# Side-chain substitutions in a minibinder against a Brevundimonas acetyltransferase

Target, an acetyltransferase from Brevundimonas sp.: MRIAILGTGALAREVAALALDQVGAEAADVGEPVVFVPRDAADVAPLAGHSLRALAELEDDRELVIAVGDPALRRRIAEGEAAGRRFATVMADTARRRGRSDIGEGAVLCDGVVVTDDVRIGRHFLANPHACVMHDCVIGDFVTLAPGAIVNGNVEIGDGAYIGAGAVIKQGAPGRAMRIGPGAVVGMGAVVTRDVPAGETVVGNPARPLKR

Starting binder, 68 residues: VTENEFARALEMLYVFGNDDLDSSDRREYEDKVLEYAKEEFSDEEYAQAREYIDEGDYEALFELFDNQ

The predicted pose of the binder on its target:
Amino acid sequence: MRIAILGTGALAREVAALALDQVGAEAADVGEPVVFVPRDAADVAPLAGHSLRALAELEDDRELVIAVGDPALRRRIAEGEAAGRRFATVMADTARRRGRSDIGEGAVLCDGVVVTDDVRIGRHFLANPHACVMHDCVIGDFVTLAPGAIVNGNVEIGDGAYIGAGAVIKQGAPGRAMRIGPGAVVGMGAVVTRDVPAGETVVGNPARPLKR
Amino acid sequence: VTENEFARALEMLYVFGNDDLDSSDRREYEDKVLEYAKEEFSDEEYAQAREYIDEGDYEALFELFDNQ
Repeated sequence: MRIAILGTGALAREVAALALDQVGAEAADVGEPVVFVPRDAADVAPLAGHSLRALAELEDDRELVIAVGDPALRRRIAEGEAAGRRFATVMADTARRRGRSDIGEGAVLCDGVVVTDDVRIGRHFLANPHACVMHDCVIGDFVTLAPGAIVNGNVEIGDGAYIGAGAVIKQGAPGRAMRIGPGAVVGMGAVVTRDVPAGETVVGNPARPLKR
Repeated sequence: VTENEFARALEMLYVFGNDDLDSSDRREYEDKVLEYAKEEFSDEEYAQAREYIDEGDYEALFELFDNQ
């Protein structure tokens, strides 16, 4: 197994370490088990002990993972420059998927992430350390959970939403989910007690729209 | 630039501006903040936003426009 990390920031370095652990003993048997794909002008110097390789220079069968936290940018990469490529899921040894969860391709589940029962998650899900997804959630494509984000039960999160570090989403109920709209942004530490419309940014406790 | 686009740009710069954004995406968010600020905020706030952006101080930039 060989993995390429699209991105060169701090998250990319964290994901590279998880990816190398996931390759495991096979890493000794392959050349360059993990490489980075830079998005800006190429830097030839190794990053965190791994080579940088242009996307066009990669083997066709090398699996990619997009280590970019911004949901809109991650979608643009996946559907643009990386369209038609194969994507790996990178999951930390300490992450837990419990029960009947379904998670799409290209996911990143960092250390301490918990996904519980009856959860459906789309493509390119990114869960930072200690993010939590409780029962009966439906999560779209390209959603980012920042560190320590808590998604309580019966919550629906639309495509491309960003849930900020330490934010808490109040639980919904069977048949009446709490809804975070597509492209919505929940600020760091926010406590969301009502639905968030598509594209809206909310902050604070209780969360309210970010306004002047 | 809409209020939602401005708010999103502020948050994304606050979270990712000094690490996970490449230069073109960072500039795009910065431009959205400045365009909205020029139209909707005072000349003093606009000038201060430009200074914070030039310094890469996205926390100060966020706090300039955060009204609680």

The target site combines loop residues, including Arg39, Val68 to Asp70, Tyr162, Val185 and Leu210 to Arg212, with helical residues such as Ala10, Ala72, Leu73 and Arg76. The binder meets it mainly through its first two helices and the loop between them.

All structures and outcomes here are computed, and none is an experimental measurement. Each step is compared with the parent sequence, the best design up to that point.

## Step 1: D25E

Binder Asp25, in helix 2, forms salt bridges with target Arg39 and Arg76 and rests against Leu73. Does a longer acid change anything?

The ranking stays about level, and the parent sequence stands. Glu25 keeps the same partners, suggesting that either length can reach the arginines.

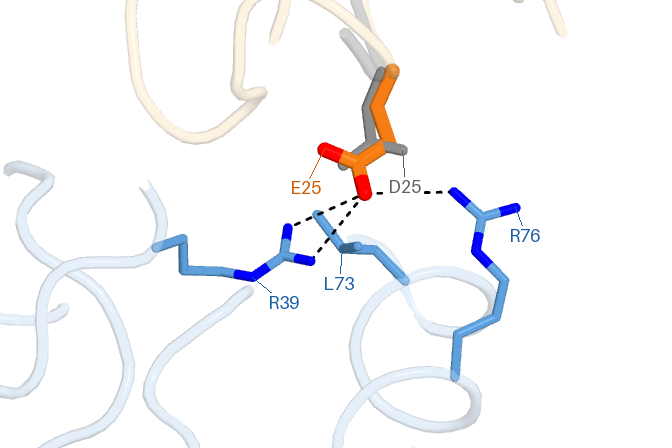
D25E near target Arg39, Leu73 and Arg76, with the old side chain gray, the new one orange and target residues blue. These views use one predicted model apiece and draw its polar contacts as dashes; the text counts only contacts that most of the models share.

## Step 2: D22E

In the binder's loop, Asp22 lies against target Arg39 and pairs with its charge. What follows when it becomes glutamate?

Predicted binding is essentially unchanged, so Asp22 stays. Glu22 trades the salt bridge for hydrogen bonds to target Thr8 and the backbone of Arg39 and Asp40, apparently an even exchange.

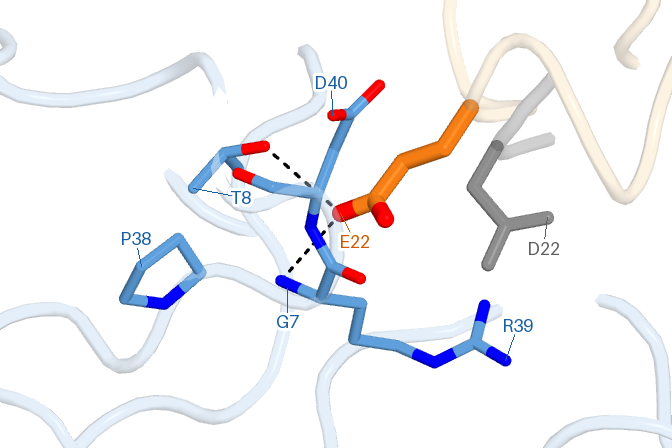
D22E with target Gly7, Thr8, Pro38, Arg39 and Asp40.

## Step 3: D20E

Binder Asp20, in the same loop, hydrogen-bonds to the backbone of target Ala10. How does an extra methylene fare here?

Predicted affinity rises, and D20E enters the parent sequence. Glu20 packs against target Val68 and bonds to the backbone of Gly69 and Asp70. Its added reach probably brings the carboxylate to backbone NH groups that aspartate misses.

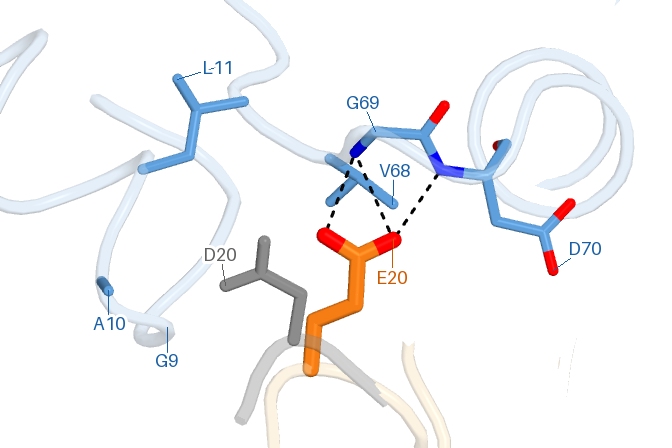
D20E with target Gly9 to Leu11 and Val68 to Asp70.

## Step 4: R8E and F16L

In binder helix 1, Arg8 forms a salt bridge with target Asp70, bonds to the Gly183 backbone and touches Val185. Phe16 covers target Gly69, Asp70 and Tyr162. What do a reversed charge and a smaller hydrophobe do together?

The design ranks far worse and is dropped. No reliable binding arrangement emerges. Glu8 may repel target Asp70, and Leu16 may cover less surface, but their effects cannot be separated.

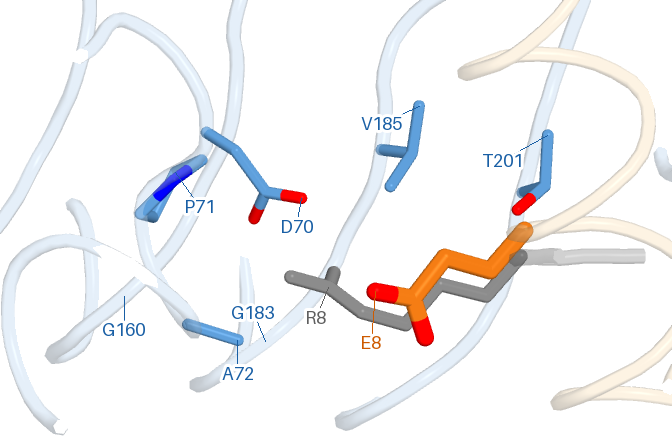
R8E with nearby target residues, including Asp70, Gly183 and Val185.

## Step 5: L21W

Binder loop residue Leu21 only grazes target Asp70 and Leu73. How does the much larger tryptophan compare?

The modelled interaction gets weaker, so Leu21 remains. Trp21 packs widely, including against target Leu6, Arg39, Val68 and Ile77. However, binder Arg8 loses its salt bridge to target Asp70, and binder Asp19 its bond to target Ala10. Accommodating the ring seems to shift the binder away from existing contacts.

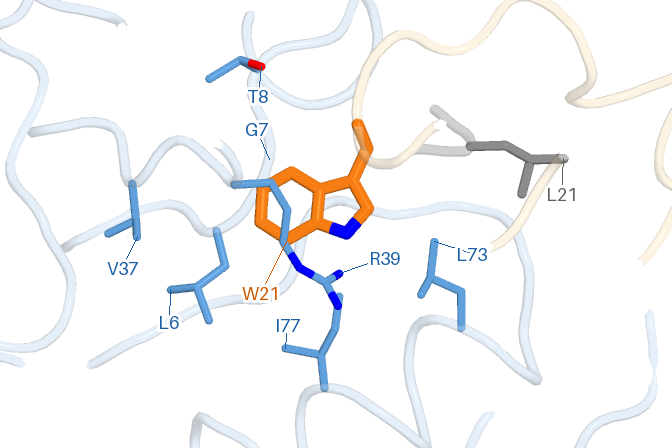
L21W near target Leu6, Arg39, Leu73 and Ile77, with the old binder laid onto the new pose.

## Step 6: V15Y and Y36E

Binder Val15, in helix 1, sits against target Tyr162, while Tyr36 in helix 2 has no lasting target contact. What happens when both change?

Predicted binding is much weaker, and neither substitution is kept. The complex cannot be modelled with confidence. Tyr15 could crowd target Tyr162, or Glu36 could unsettle the binder's fold; either or both may be responsible.

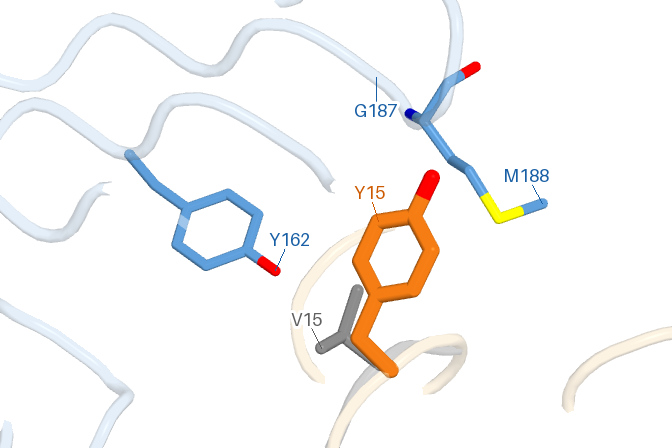
V15Y near target Tyr162, Gly187 and Met188, with the variant laid onto the earlier design's pose.

## Step 7: E20Y

Binder Glu20 lies along target Val68 and bonds to the Gly69 and Asp70 backbone. Can an aromatic ring take its place?

The variant ranks far lower, and Glu20 is retained. The binder finds no dependable placement. Both acids can be modelled here, so this spot likely suits a slim carboxylate better than a bulky, neutral ring.

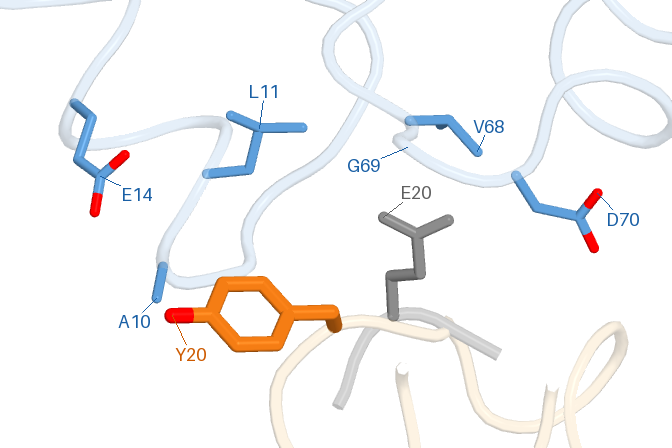
E20Y with target Ala10, Leu11, Glu14 and Val68 to Asp70.

## Step 8: N4Q and F41Y

Binder Asn4, early in helix 1, touches target Gly199, and Phe41, in a later loop, leans on target Arg212. Do these conservative substitutions matter?

They leave the ranking much as it was and are not adopted. Both contacts persist, and Gln4 adds a hydrogen bond to the target's Ala198 backbone, perhaps too exposed to water to be worth much.

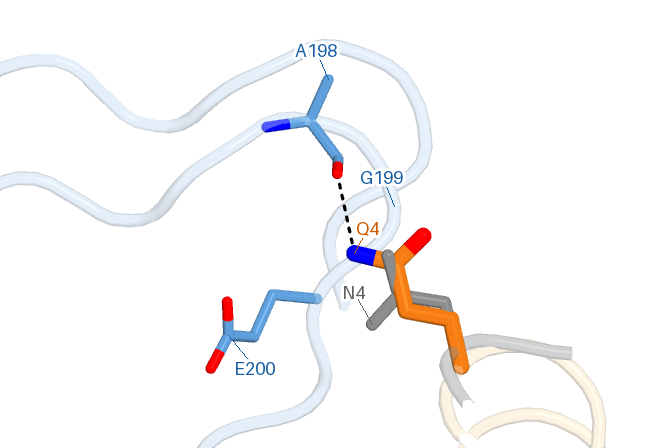
N4Q beside target Ala198, Gly199 and Glu200.

## Step 9: R8Y

Binder Arg8 pairs with target Asp70 and also contacts Gly183 and Val185. What is the effect of replacing its charge with tyrosine?

The modelled interaction gets stronger, and R8Y is carried forward. Tyr8 hydrogen-bonds to target Asp70 and the Ala72 backbone while packing against Ala72 and Val185. A ring with a polar tip plausibly serves both the acid and the nonpolar surface, making the salt bridge dispensable.

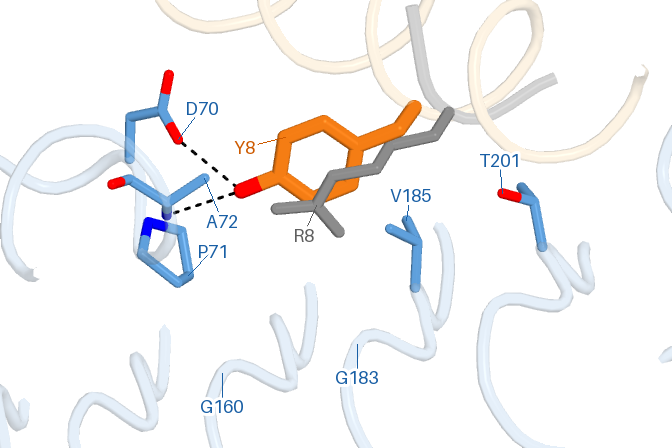
R8Y with nearby target residues, including Asp70, Ala72 and Val185.

## Step 10: A7N and D22P

Binder Ala7, in helix 1, now just brushes target Thr201 and Leu210, and Asp22 forms a salt bridge with target Arg39. How do an amide and a proline perform?

The pair ranks higher, and both join the parent sequence. Asn7 packs against target Thr201 and hydrogen-bonds to Arg212, while Pro22 rests on target Arg39. Binder Phe6 and Phe65 gain contact with target Arg212, and binder Ser23 bonds to target Asp40, although salt bridges from binder Asp25 and Glu28 to target Arg39 and Arg76, respectively, disappear. Proline may stiffen the loop, but neither substitution can be credited alone.

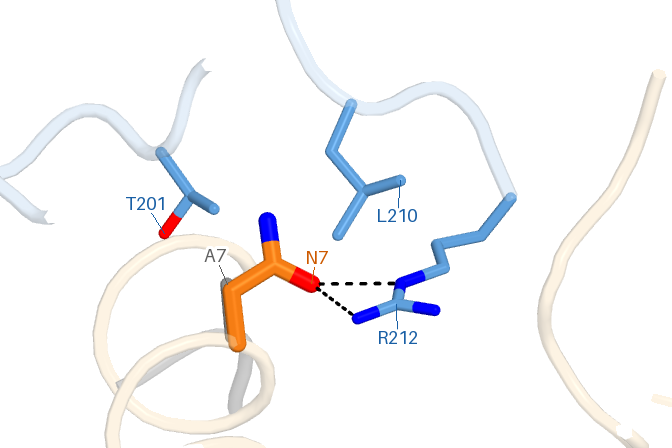
A7N with target Thr201, Leu210 and Arg212.

## Step 11: E55Q

Binder Glu55, in helix 3, has no persistent contact with the target. Does removing its charge register?

Predicted affinity hardly moves, and the parent sequence is unchanged. Gln55 also stays clear of the target, which probably explains the indifference.

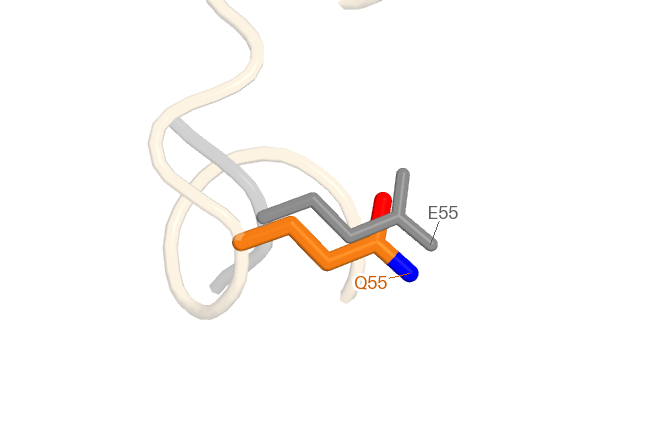
E55Q, with no target residue close enough to be drawn.

## Step 12: L10D

Binder Leu10, in helix 1, makes only glancing contact with target Arg212. What does an acid do beside that arginine?

Predicted affinity falls sharply, so Leu10 stays. No trustworthy pose results. So faint a contact does not explain the loss; leucine may support the binder's core, and aspartate is also a poor helix former.

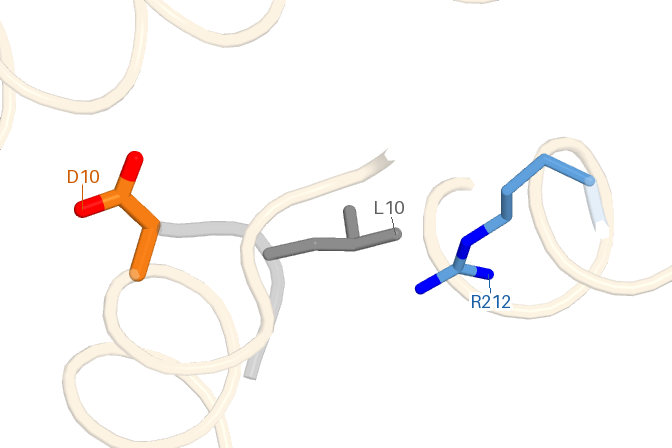
L10D near target Arg212, with the variant laid onto the earlier design's pose.

## Step 13: D25E

Binder Asp25 now touches target Leu73 and pairs with Arg76, but no longer with Arg39. Does glutamate behave differently in this setting?

Again the ranking is about the same, and Asp25 is kept. Glu25 preserves those contacts, and binder Glu28 regains its bridge to target Arg76. Acid length still seems unimportant here.

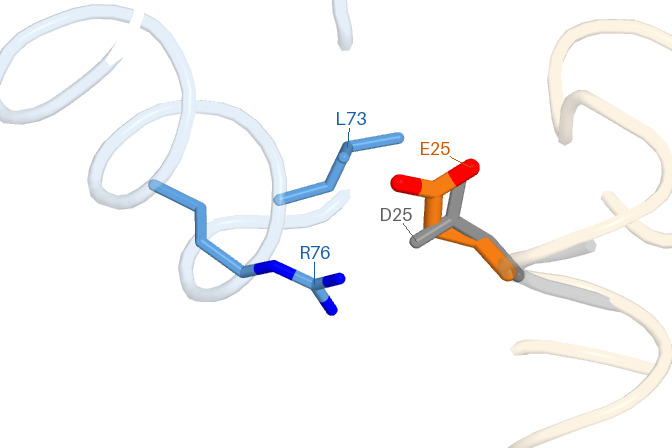
D25E with target Leu73 and Arg76.

## Step 14: D19L

Binder loop residue Asp19 sits against target Gly9 and bonds to the Ala10 backbone. How does a nonpolar side chain of similar size fare?

The design ranks worse and is set aside. Leu19 scarcely reaches either residue. Binder Glu20 moves over to them, abandoning target Val68, Gly69 and Asp70. This suggests that Asp19 satisfies one backbone site and frees Glu20 for the other.

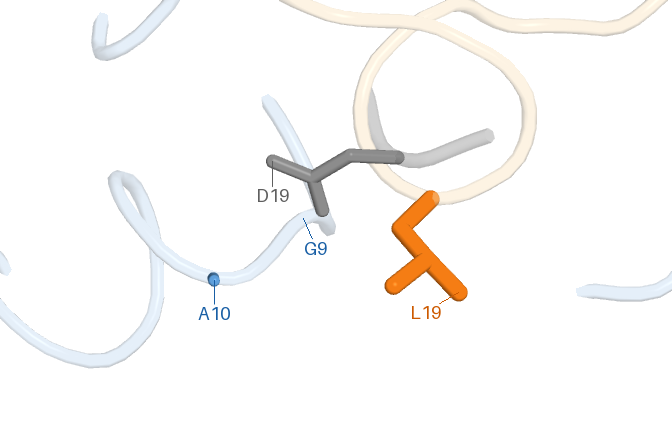
D19L beside target Gly9 and Ala10.

## Step 15: N67D

Near the binder's C-terminus, Asn67 lightly touches target Lys211 and Arg212. Does a negative charge make a difference?

Predicted binding holds roughly steady, and Asn67 remains. Asp67 merely skims target Lys211 and forms no salt bridge, perhaps because the chain end is mobile.

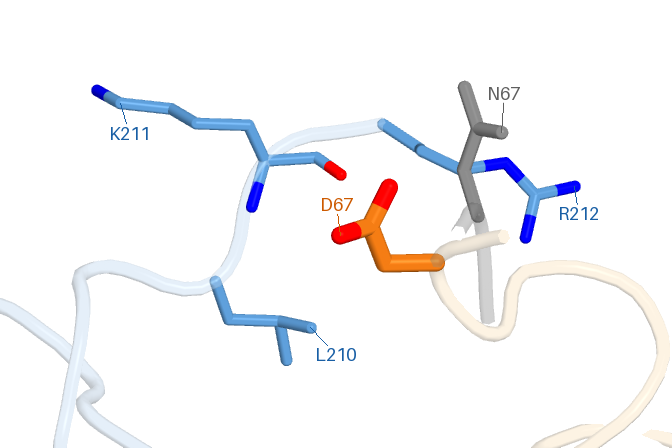
N67D with target Leu210, Lys211 and Arg212.

## Step 16: Y14L and F65R

Binder Tyr14, in helix 1, has marginal contact with target Met188, and the backbone of Phe65, in helix 4, bonds to target Arg212. What comes of replacing both rings?

Predicted binding is weaker, so both are retained. Leu14 makes no lasting target contact, and Arg65 lies against target Leu210. Target Arg212 exchanges binder Phe6, Asn7 and Phe65 for binder Glu45 and Gln68. That rearrangement may be the cost, though the share of each substitution is unknown.

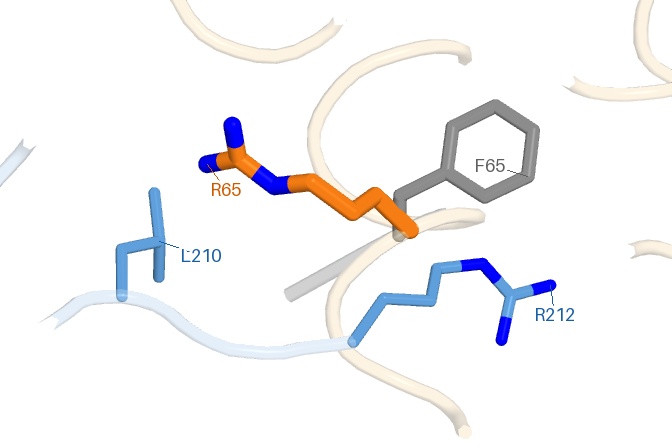
F65R with target Leu210 and Arg212.

## Step 17: F65Y

Binder Phe65 holds target Arg212 through a backbone hydrogen bond. What does adding a hydroxyl to its ring do?

The ranking shows no real change, and the parent sequence stands. Tyr65 packs along target Leu210, Lys211 and Arg212 without that bond, and the new packing apparently only offsets its loss.

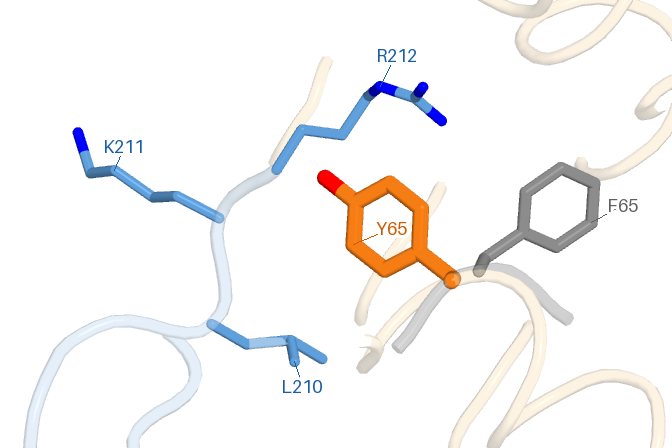
F65Y with target Leu210, Lys211 and Arg212.

## The resulting design

The best design is the one from step 10, carrying A7N, R8Y, D20E and D22P. It ranks far better than the starting binder, and its interface is predicted with confidence.

Final binder: VTENEFNYALEMLYVFGNDELPSSDRREYEDKVLEYAKEEFSDEEYAQAREYIDEGDYEALFELFDNQ

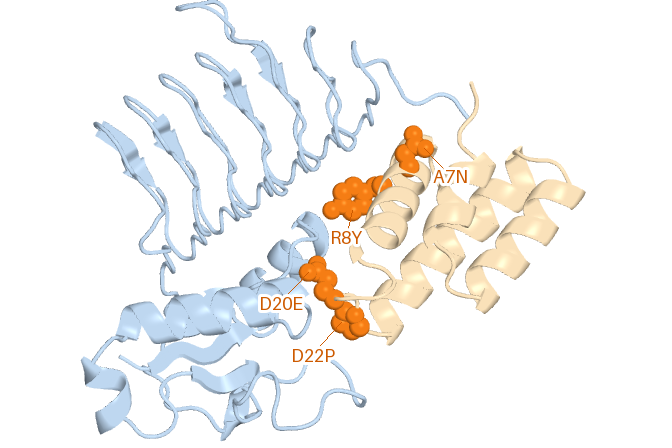
The whole final complex, with the target pale blue, the binder pale orange and side chains that differ from the start as orange spheres.

## What this target wants from a binder

The predictions favor a binder helix that covers target Asp70, Tyr162 and Val185. Tyrosine at binder position 8 supplies both packing and hydrogen bonds. Binder Glu11, Met12, Val15, Phe16 and Tyr29 complete this patch, though none is tested alone.

In the binder's loop, they favor aspartate at 19 for the target's Ala10 backbone and glutamate at 20 for the Gly69 and Asp70 backbone. Either acid serves at binder position 25, opposite target Arg76. Binder Asn7 and Pro22 are favored as a pair, meeting target Arg212 and Arg39, respectively.

The predictions argue against bulky rings at binder positions 20 and 21, leucine at 19 and aspartate at 10, and against the combinations R8E with F16L, V15Y with Y36E, and Y14L with F65R. Extra contacts at the edges bring little predicted benefit, and those that displace existing ones can cost more than they add.